# Reading an antibody interface on a thioesterase

The starting design is an antibody Fv set against a thioesterase from a Planctomycetaceae bacterium.

Target sequence: MQSPPRVTTSHQRQFTVAAEDLVSLSPGQLDPVFSTPRLIWHVEETALELLGRYVDDDEVSVGVTVDVAHVAAALQGQEVVCEAQVVHVDGPTVVFHVEARENDRLLLSGVHRRRVVRTARLQNQLERLKNR

Starting design: VH: EVQLQQSGVELVRAGSSVKMSCKASGYTFTLFYINWVKQRPGQGLEWIGYNNAKTGETTYNEKFKGKTTLTVDKSSNTAYMQLRSLTSEDSAVYFCARASVRGRFLVIQYWGQGTTLTVSS VL: DIQMTQIPSSLSASLGDRVSISCRASQDISFAANWYQQKPDGTIKLLIYFADKLRSGVPSRFSGSGSGTDYSLTISNLEQEDIATYFCQQNFINPLTFGGGTKLEIK

Co-folded model of the target and the binder:
Amino acid sequence: MQSPPRVTTSHQRQFTVAAEDLVSLSPGQLDPVFSTPRLIWHVEETALELLGRYVDDDEVSVGVTVDVAHVAAALQGQEVVCEAQVVHVDGPTVVFHVEARENDRLLLSGVHRRRVVRTARLQNQLERLKNR
Amino acid sequence: EVQLQQSGVELVRAGSSVKMSCKASGYTFTLFYINWVKQRPGQGLEWIGYNNAKTGETTYNEKFKGKTTLTVDKSSNTAYMQLRSLTSEDSAVYFCARASVRGRFLVIQYWGQGTTLTVSS
Amino acid sequence: DIQMTQIPSSLSASLGDRVSISCRASQDISFAANWYQQKPDGTIKLLIYFADKLRSGVPSRFSGSGSGTDYSLTISNLEQEDIATYFCQQNFINPLTFGGGTKLEIK
Repeated sequence: MQSPPRVTTSHQRQFTVAAEDLVSLSPGQLDPVFSTPRLIWHVEETALELLGRYVDDDEVSVGVTVDVAHVAAALQGQEVVCEAQVVHVDGPTVVFHVEARENDRLLLSGVHRRRVVRTARLQNQLERLKNR
Repeated sequence: EVQLQQSGVELVRAGSSVKMSCKASGYTFTLFYINWVKQRPGQGLEWIGYNNAKTGETTYNEKFKGKTTLTVDKSSNTAYMQLRSLTSEDSAVYFCARASVRGRFLVIQYWGQGTTLTVSS
Repeated sequence: DIQMTQIPSSLSASLGDRVSISCRASQDISFAANWYQQKPDGTIKLLIYFADKLRSGVPSRFSGSGSGTDYSLTISNLEQEDIATYFCQQNFINPLTFGGGTKLEIK
């Protein structure tokens, strides 16, 4: 990254909870709810979109850690806003505070770490995996 | 240096087909997407679609699905666009353009010089 | 599809002027707005990506701003070489869509 993001840089992503985001914990007894893995997916997408504004043509960011608490349920059709805010930058590593909210109701918060890498170098590593 | 060299001017009859080329150089062809964009005289730009140069997979603007076929040849670092059933509405300059994925967004970075297509009746 | 409404469609200004071109998306595109320059000879190049990122090699008199639905390109200290047509473009959702263009002339 030639111009990395400043600490406090933030990005939001809004979406509607879709059928593919749901988990059926007790079919017939409970309505399907927004699953933790899918909420984490949307959170990662938010951080990925933020870094897309800062990576060079030949760079990509990969997720390194996700340390979050999923603290409230949500249902299909609800509008959710994910936010990622940069709290630390160390060379190719960027650390985010992340949140997800339905209106003012907190669904998830925590910390997500990403690393920026050269696309060609990563693809070379993947080609080696194919040739094992 | 990244270059996209497009094939020359095309003058074709209505009802026929045309296939134009876009030869890429100066970068690893399979790490990027080749997009195609139409520009009619005095009008704006319309995105046609792209190929994933690694897989050959295509994504089309729905408006051009059925009208166009986008292909790539990895061995020659060349992308192709075929237009079929030509009408006067297809007379335009057609650009190929290299794009990268940045944070799940397709960013068009480098453009070819354009191929002018004139469809005569 | 996301419509990009670009104004003005043409613009006449003097050398050294500061001009702005605006682009409004039909929905929130979350900084996914880009600006292209098409010279009179037809060549096109990227100037600004993700609303405000200056492409390497583009003069610093070009700048971009905006968020949500409203975006702008500003050219300060206009030079003769800036005679071109300028297009905004969104890359938030396929199909990628462009504004109608702004033809800039130097009087």

H: and L: mark the antibody's heavy and light chains, each numbered sequentially, and target residues have no prefix. Nothing here is measured in a lab: structures and outcomes alike are computed.

CDR-H3 lies along the target's helix from Glu45 to Tyr54 and the loop that follows. There, Asp57 forms salt bridges with H:Arg98, H:Arg102 and L:Arg55. The light chain gathers around Arg53, while H:Leu31 and H:Lys54 reach a second helix. This design is the first lead.

## Round 1: tyrosine in place of L:Phe92

Q: Is predicted binding tightened or loosened?

A: Seemingly neither, so the current lead stands. Neither ring makes steady contact from this CDR-L3 position, leaving the added hydroxyl without a target partner.

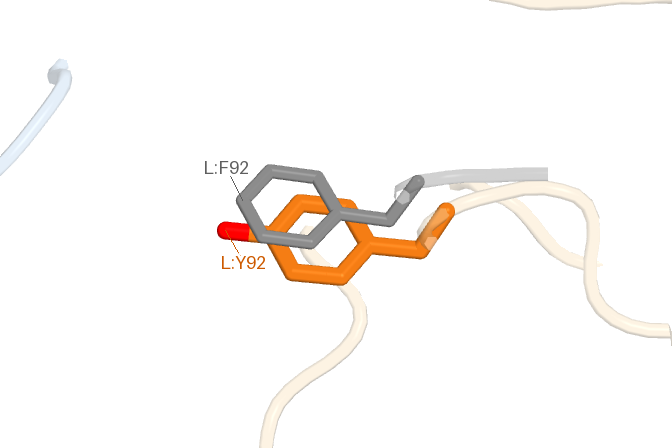
Tyrosine (orange) replaces L:Phe92 (gray), with no target residue, otherwise shown in blue, near enough to draw. These views use one predicted model apiece and draw its polar contacts as dashes; a bond that most other predictions lack is treated as absent in the text.

## Round 2: glutamine in place of L:Phe31

Q: True or false: this variant is predicted to outbind the current lead.

A: False, the two roughly tie, and the lead stays. The CDR-L1 phenylalanine rests against Arg53, which glutamine only grazes. The backbone of L:Ser30 gains a hydrogen bond to Arg53, perhaps compensating, while H:Arg98 loses its salt bridge to Asp57 and H:Arg102 its packing there.

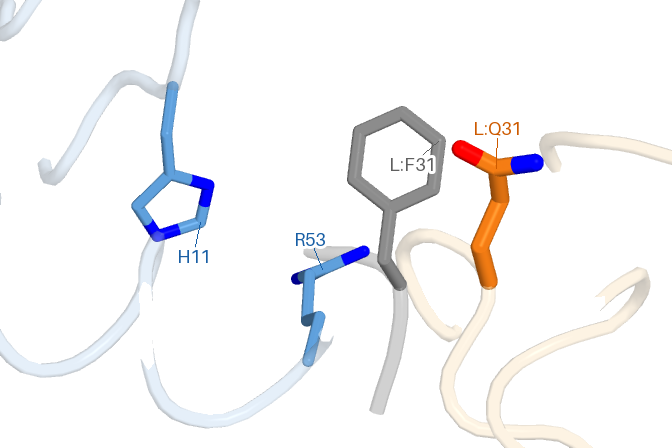
Glutamine replaces L:Phe31, shown with His11 and Arg53.

## Round 3: leucine in place of H:Val101

Q: Does this improve predicted recognition of the target?

A: Yes, recognition improves in the model, and this becomes the current lead. Neither side chain steadily touches the target, so contacts do not explain the gain. Leucine may influence the shape of CDR-H3.

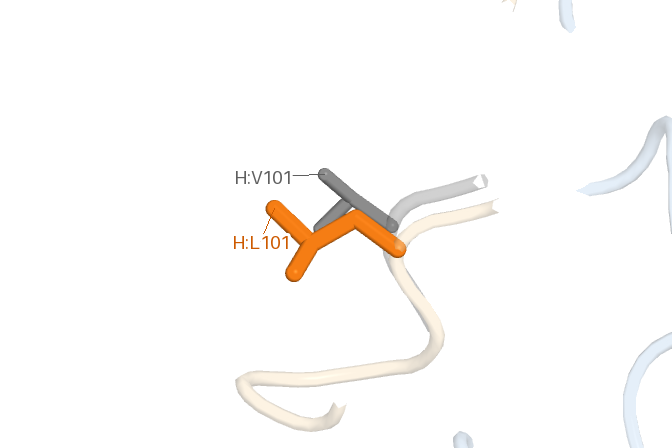
Leucine replaces H:Val101, with no target residue near enough to draw.

## Round 4: methionine in place of H:Arg102

Q: Would the model consider this an affinity-maturing change?

A: No, it erodes predicted affinity and is dropped. Methionine keeps arginine's packing against Gly52, Val55, Asp56 and Asp57. It loses the Asp57 salt bridge and the hydrogen bond to Val55's backbone, which suggests that filling the space is insufficient.

Elsewhere, H:Ser100 gains contact with Asp57 and H:Arg104 with Leu48. Salt bridges from H:Arg104 to Glu49 and L:Arg55 to Asp57 disappear, as does L:Lys53's packing against Arg53.

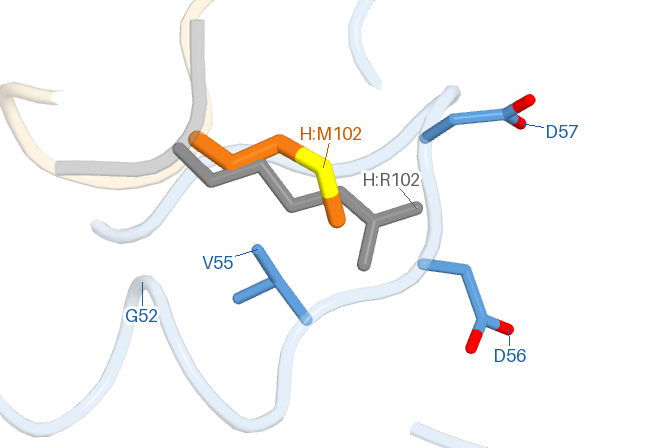
Methionine replaces H:Arg102, shown with Gly52, Val55, Asp56 and Asp57.

## Round 5: proline in place of H:Gly103, leucine in place of H:Phe105

Q: What is the expected affinity change?

A: A large decrease, so the lead holds. Glycine skims Leu48, Glu49 and Gly52, and phenylalanine leans on Glu49. The variant cannot be placed reliably. Proline could strain the loop and leucine removes an aromatic face, but their effects cannot be separated.

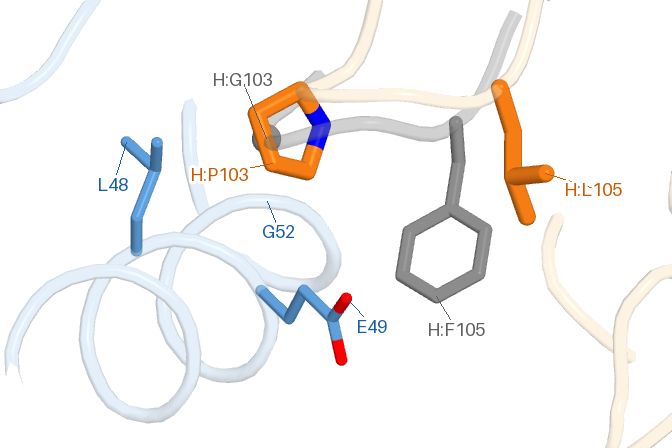
Proline replaces H:Gly103 and leucine replaces H:Phe105, shown with Leu48, Glu49 and Gly52.

## Round 6: leucine in place of H:Arg102

Q: Is modelled binding tightened or loosened?

A: Greatly loosened, by the look of it, and leucine is discarded. No dependable arrangement of the complex emerges. Like methionine, leucine cannot supply arginine's bonds to Val55 and Asp57, and its shorter, branched shape may fit less well.

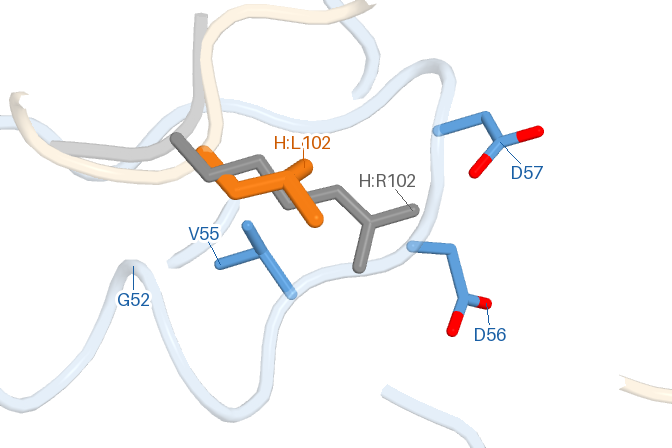
Leucine replaces H:Arg102 in a variant overlaid on the earlier pose, with Gly52, Val55, Asp56 and Asp57.

## Round 7: arginine in place of H:Gly103

Q: True or false: this variant is expected to outbind the current lead.

A: False, it is predicted to underperform badly and is set aside. Glycine's light touch on the helix gives way to an uncertain placement of the whole antibody. Despite the nearby glutamates, a long cation probably lacks room, or the loop needs glycine's flexibility.

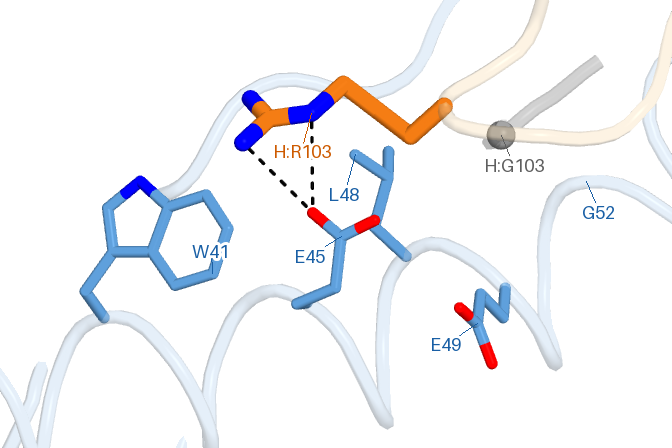
Arginine replaces H:Gly103, shown with Trp41, Glu45, Leu48, Glu49 and Gly52.

## Round 8: alanine in place of H:Gly103, lysine in place of L:Arg55

Q: Does this pair improve predicted recognition?

A: No, modelled recognition worsens, and neither mutation is kept. Alanine settles against Leu48 and Glu49 more closely than glycine does. In CDR-L2, lysine keeps the charge but loses arginine's salt bridge to Asp57. Either mutation could be responsible.

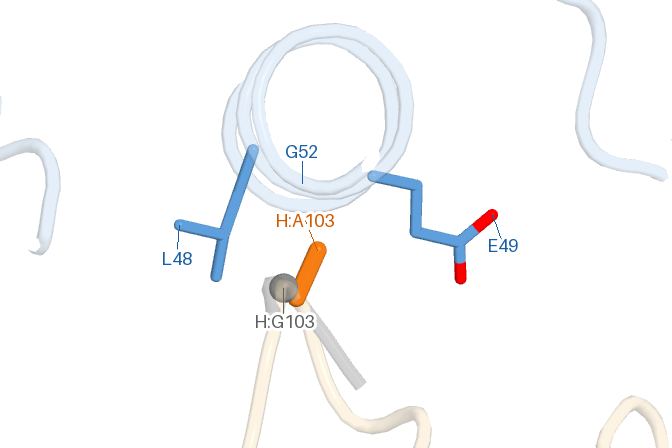
Alanine replaces H:Gly103, shown with Leu48, Glu49 and Gly52.

## Round 9: tyrosine in place of L:Phe50, arginine in place of L:Lys53

Q: Would this pair be predicted to mature affinity?

A: No, computed affinity falls sharply, and the lead remains. The original CDR-L2 residues together cover the target's Gly52, Arg53 and Tyr54, but the variant finds no convincing fit. Both replacements are larger and might crowd the helix end, though neither is tested alone.

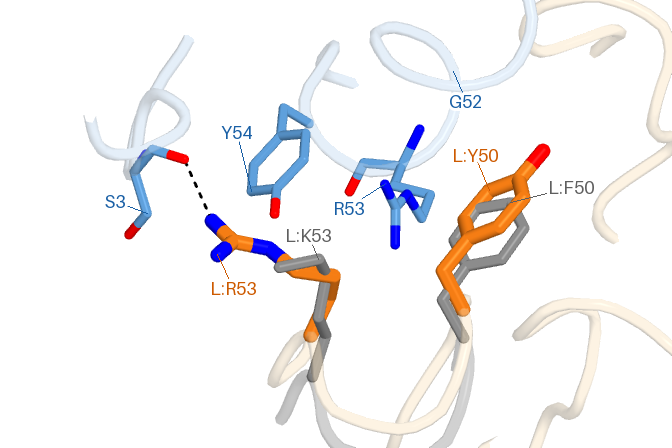
Tyrosine replaces L:Phe50 and arginine replaces L:Lys53, shown with the target's Ser3, Gly52, Arg53 and Tyr54.

## Round 10: methionine in place of L:Phe31

Q: How is affinity expected to change?

A: It decreases, so phenylalanine stays. Methionine only brushes Arg53, where the ring sits firmly. Glutamine also gives up that packing yet ties, so this loss is at most a partial explanation.

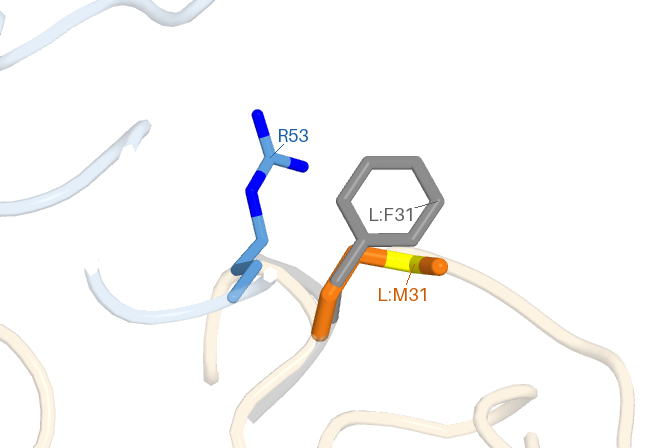
Methionine replaces L:Phe31, shown with Arg53.

## Round 11: glutamate in place of H:Arg102, aspartate in place of H:Gly103

Q: Does predicted binding tighten or loosen?

A: It appears to loosen greatly, and the pair is dropped. The model cannot settle on a binding arrangement. Two acids replace the cation paired with Asp57 and the glycine beside Glu49. Repulsion is plausible, as is crowding, with neither mutation singled out.

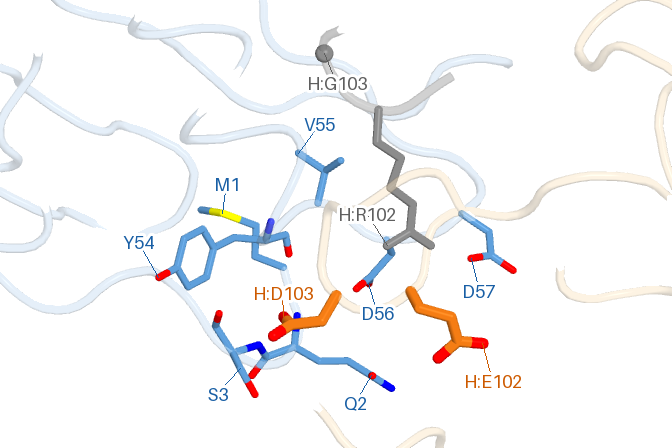
Glutamate replaces H:Arg102 and aspartate replaces H:Gly103, overlaid on the earlier pose with Met1, Gln2, Ser3 and Tyr54 through Asp57.

## Round 12: arginine in place of H:Tyr110

Q: True or false: this variant is predicted to outbind the current lead.

A: False, they are about level, and the lead is unchanged. Tyrosine just reaches Asp57, while arginine makes no lasting contact. A positive charge merely in the neighborhood seems to add little.

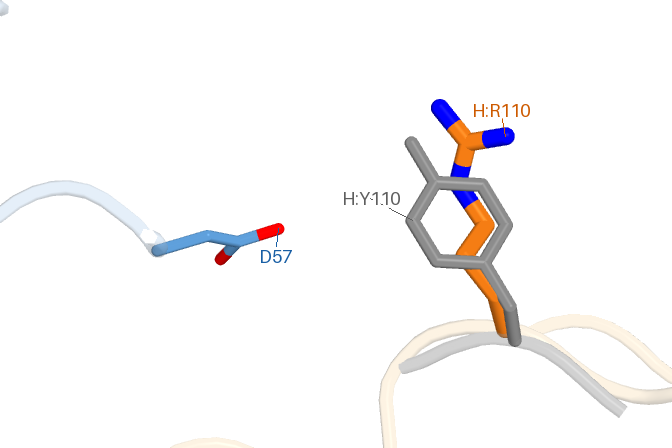
Arginine replaces H:Tyr110, shown with Asp57.

## Round 13: lysine in place of H:Arg102

Q: Does this confer better predicted recognition?

A: Yes, computed recognition improves, making this the current lead. Lysine keeps the Asp57 salt bridge, the Val55 backbone hydrogen bond and the packing against Gly52 and Val55. It sheds the packing against Asp56 and Asp57, while H:Ser100 gains a hydrogen bond to Asp57's backbone. A slimmer cation may fit more easily while supplying the bonds that methionine and leucine cannot.

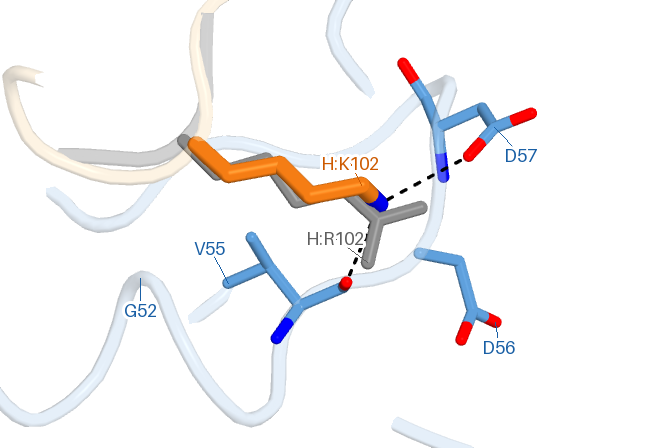
Lysine replaces H:Arg102, shown with Gly52, Val55, Asp56 and Asp57.

## Round 14: lysine in place of H:Ser100, leucine in place of H:Gly103

Q: Would the model count this pair as affinity-maturing?

A: No, predicted affinity drops steeply, and the lead holds. Serine bonds to Asp57's backbone and glycine skims Leu48 and Gly52, whereas the variant's placement is unresolved. Bulk at H:103 may again be the trouble, but lysine could contribute.

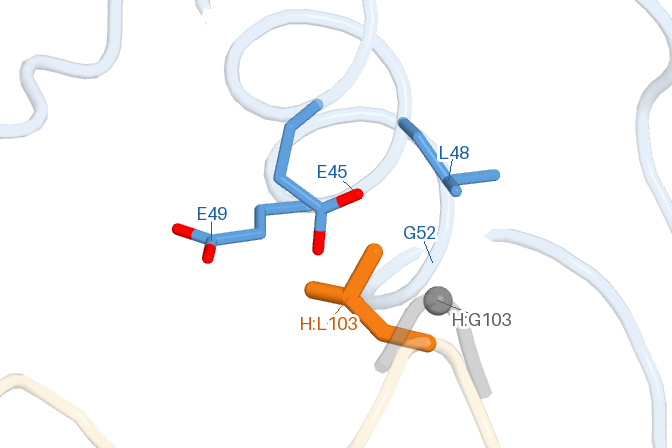
Leucine replaces H:Gly103, shown with Glu45, Leu48, Glu49 and Gly52.

## Round 15: alanine in place of H:Thr58, asparagine in place of L:Ala32

Q: What affinity change is expected?

A: An increase, and both mutations join the current lead. Neither position, in CDR-H2 and CDR-L1 respectively, holds a target contact before or after. H:Ser100 trades its hydrogen bond for packing against Asp57, and H:Arg104 leaves Glu49, losing that salt bridge, for Leu48. These shifts do not clearly explain the gain, and neither mutation can take sole credit.

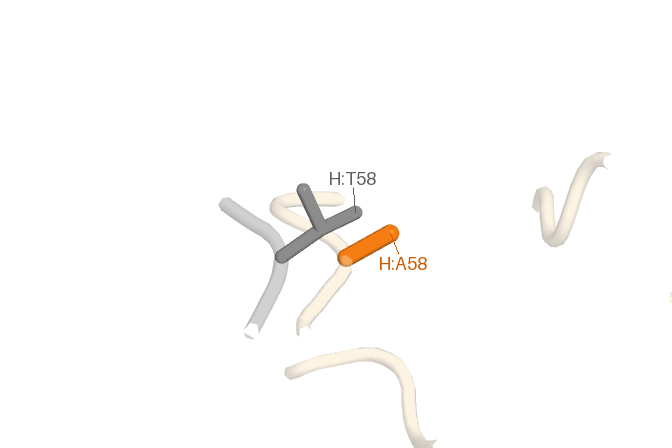
Alanine replaces H:Thr58, with no target residue near enough to draw.

## The resulting design

The best design comes from round 15 and carries H:Ala58, H:Leu101, H:Lys102 and L:Asn32. It is predicted to bind far better than the start, with a confidently modelled interface.

Final design: VH: EVQLQQSGVELVRAGSSVKMSCKASGYTFTLFYINWVKQRPGQGLEWIGYNNAKTGEATYNEKFKGKTTLTVDKSSNTAYMQLRSLTSEDSAVYFCARASLKGRFLVIQYWGQGTTLTVSS VL: DIQMTQIPSSLSASLGDRVSISCRASQDISFNANWYQQKPDGTIKLLIYFADKLRSGVPSRFSGSGSGTDYSLTISNLEQEDIATYFCQQNFINPLTFGGGTKLEIK

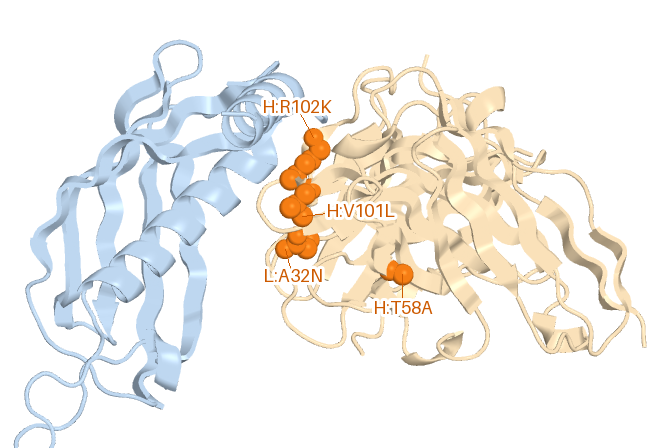
The final complex shows the target in pale blue, the binder in pale orange and the changed side chains as orange spheres.

## What this target wants

The predictions favor positive charges placed to reach Asp57: H:Arg98, L:Arg55 and H:Lys102, supported by a hydrogen bond from H:Gln109. At H:102, they prefer a cation that also bonds to Val55's backbone, with lysine ahead of arginine.

Along the helix, the favored design keeps glycine at H:103, pairs H:Arg104 with Glu45 and lays H:Phe105 against Glu49. L:Phe50 and L:Lys53 cover the helix end, while H:Leu31 supplies a nonpolar contact with Thr119, Ala120 and Gln123. Positions without direct contact, such as H:101, can matter too.

The predictions argue against nonpolar replacements at H:102, bulk at H:103, a pair of acids at those positions, and enlarging L:50 and L:53 together.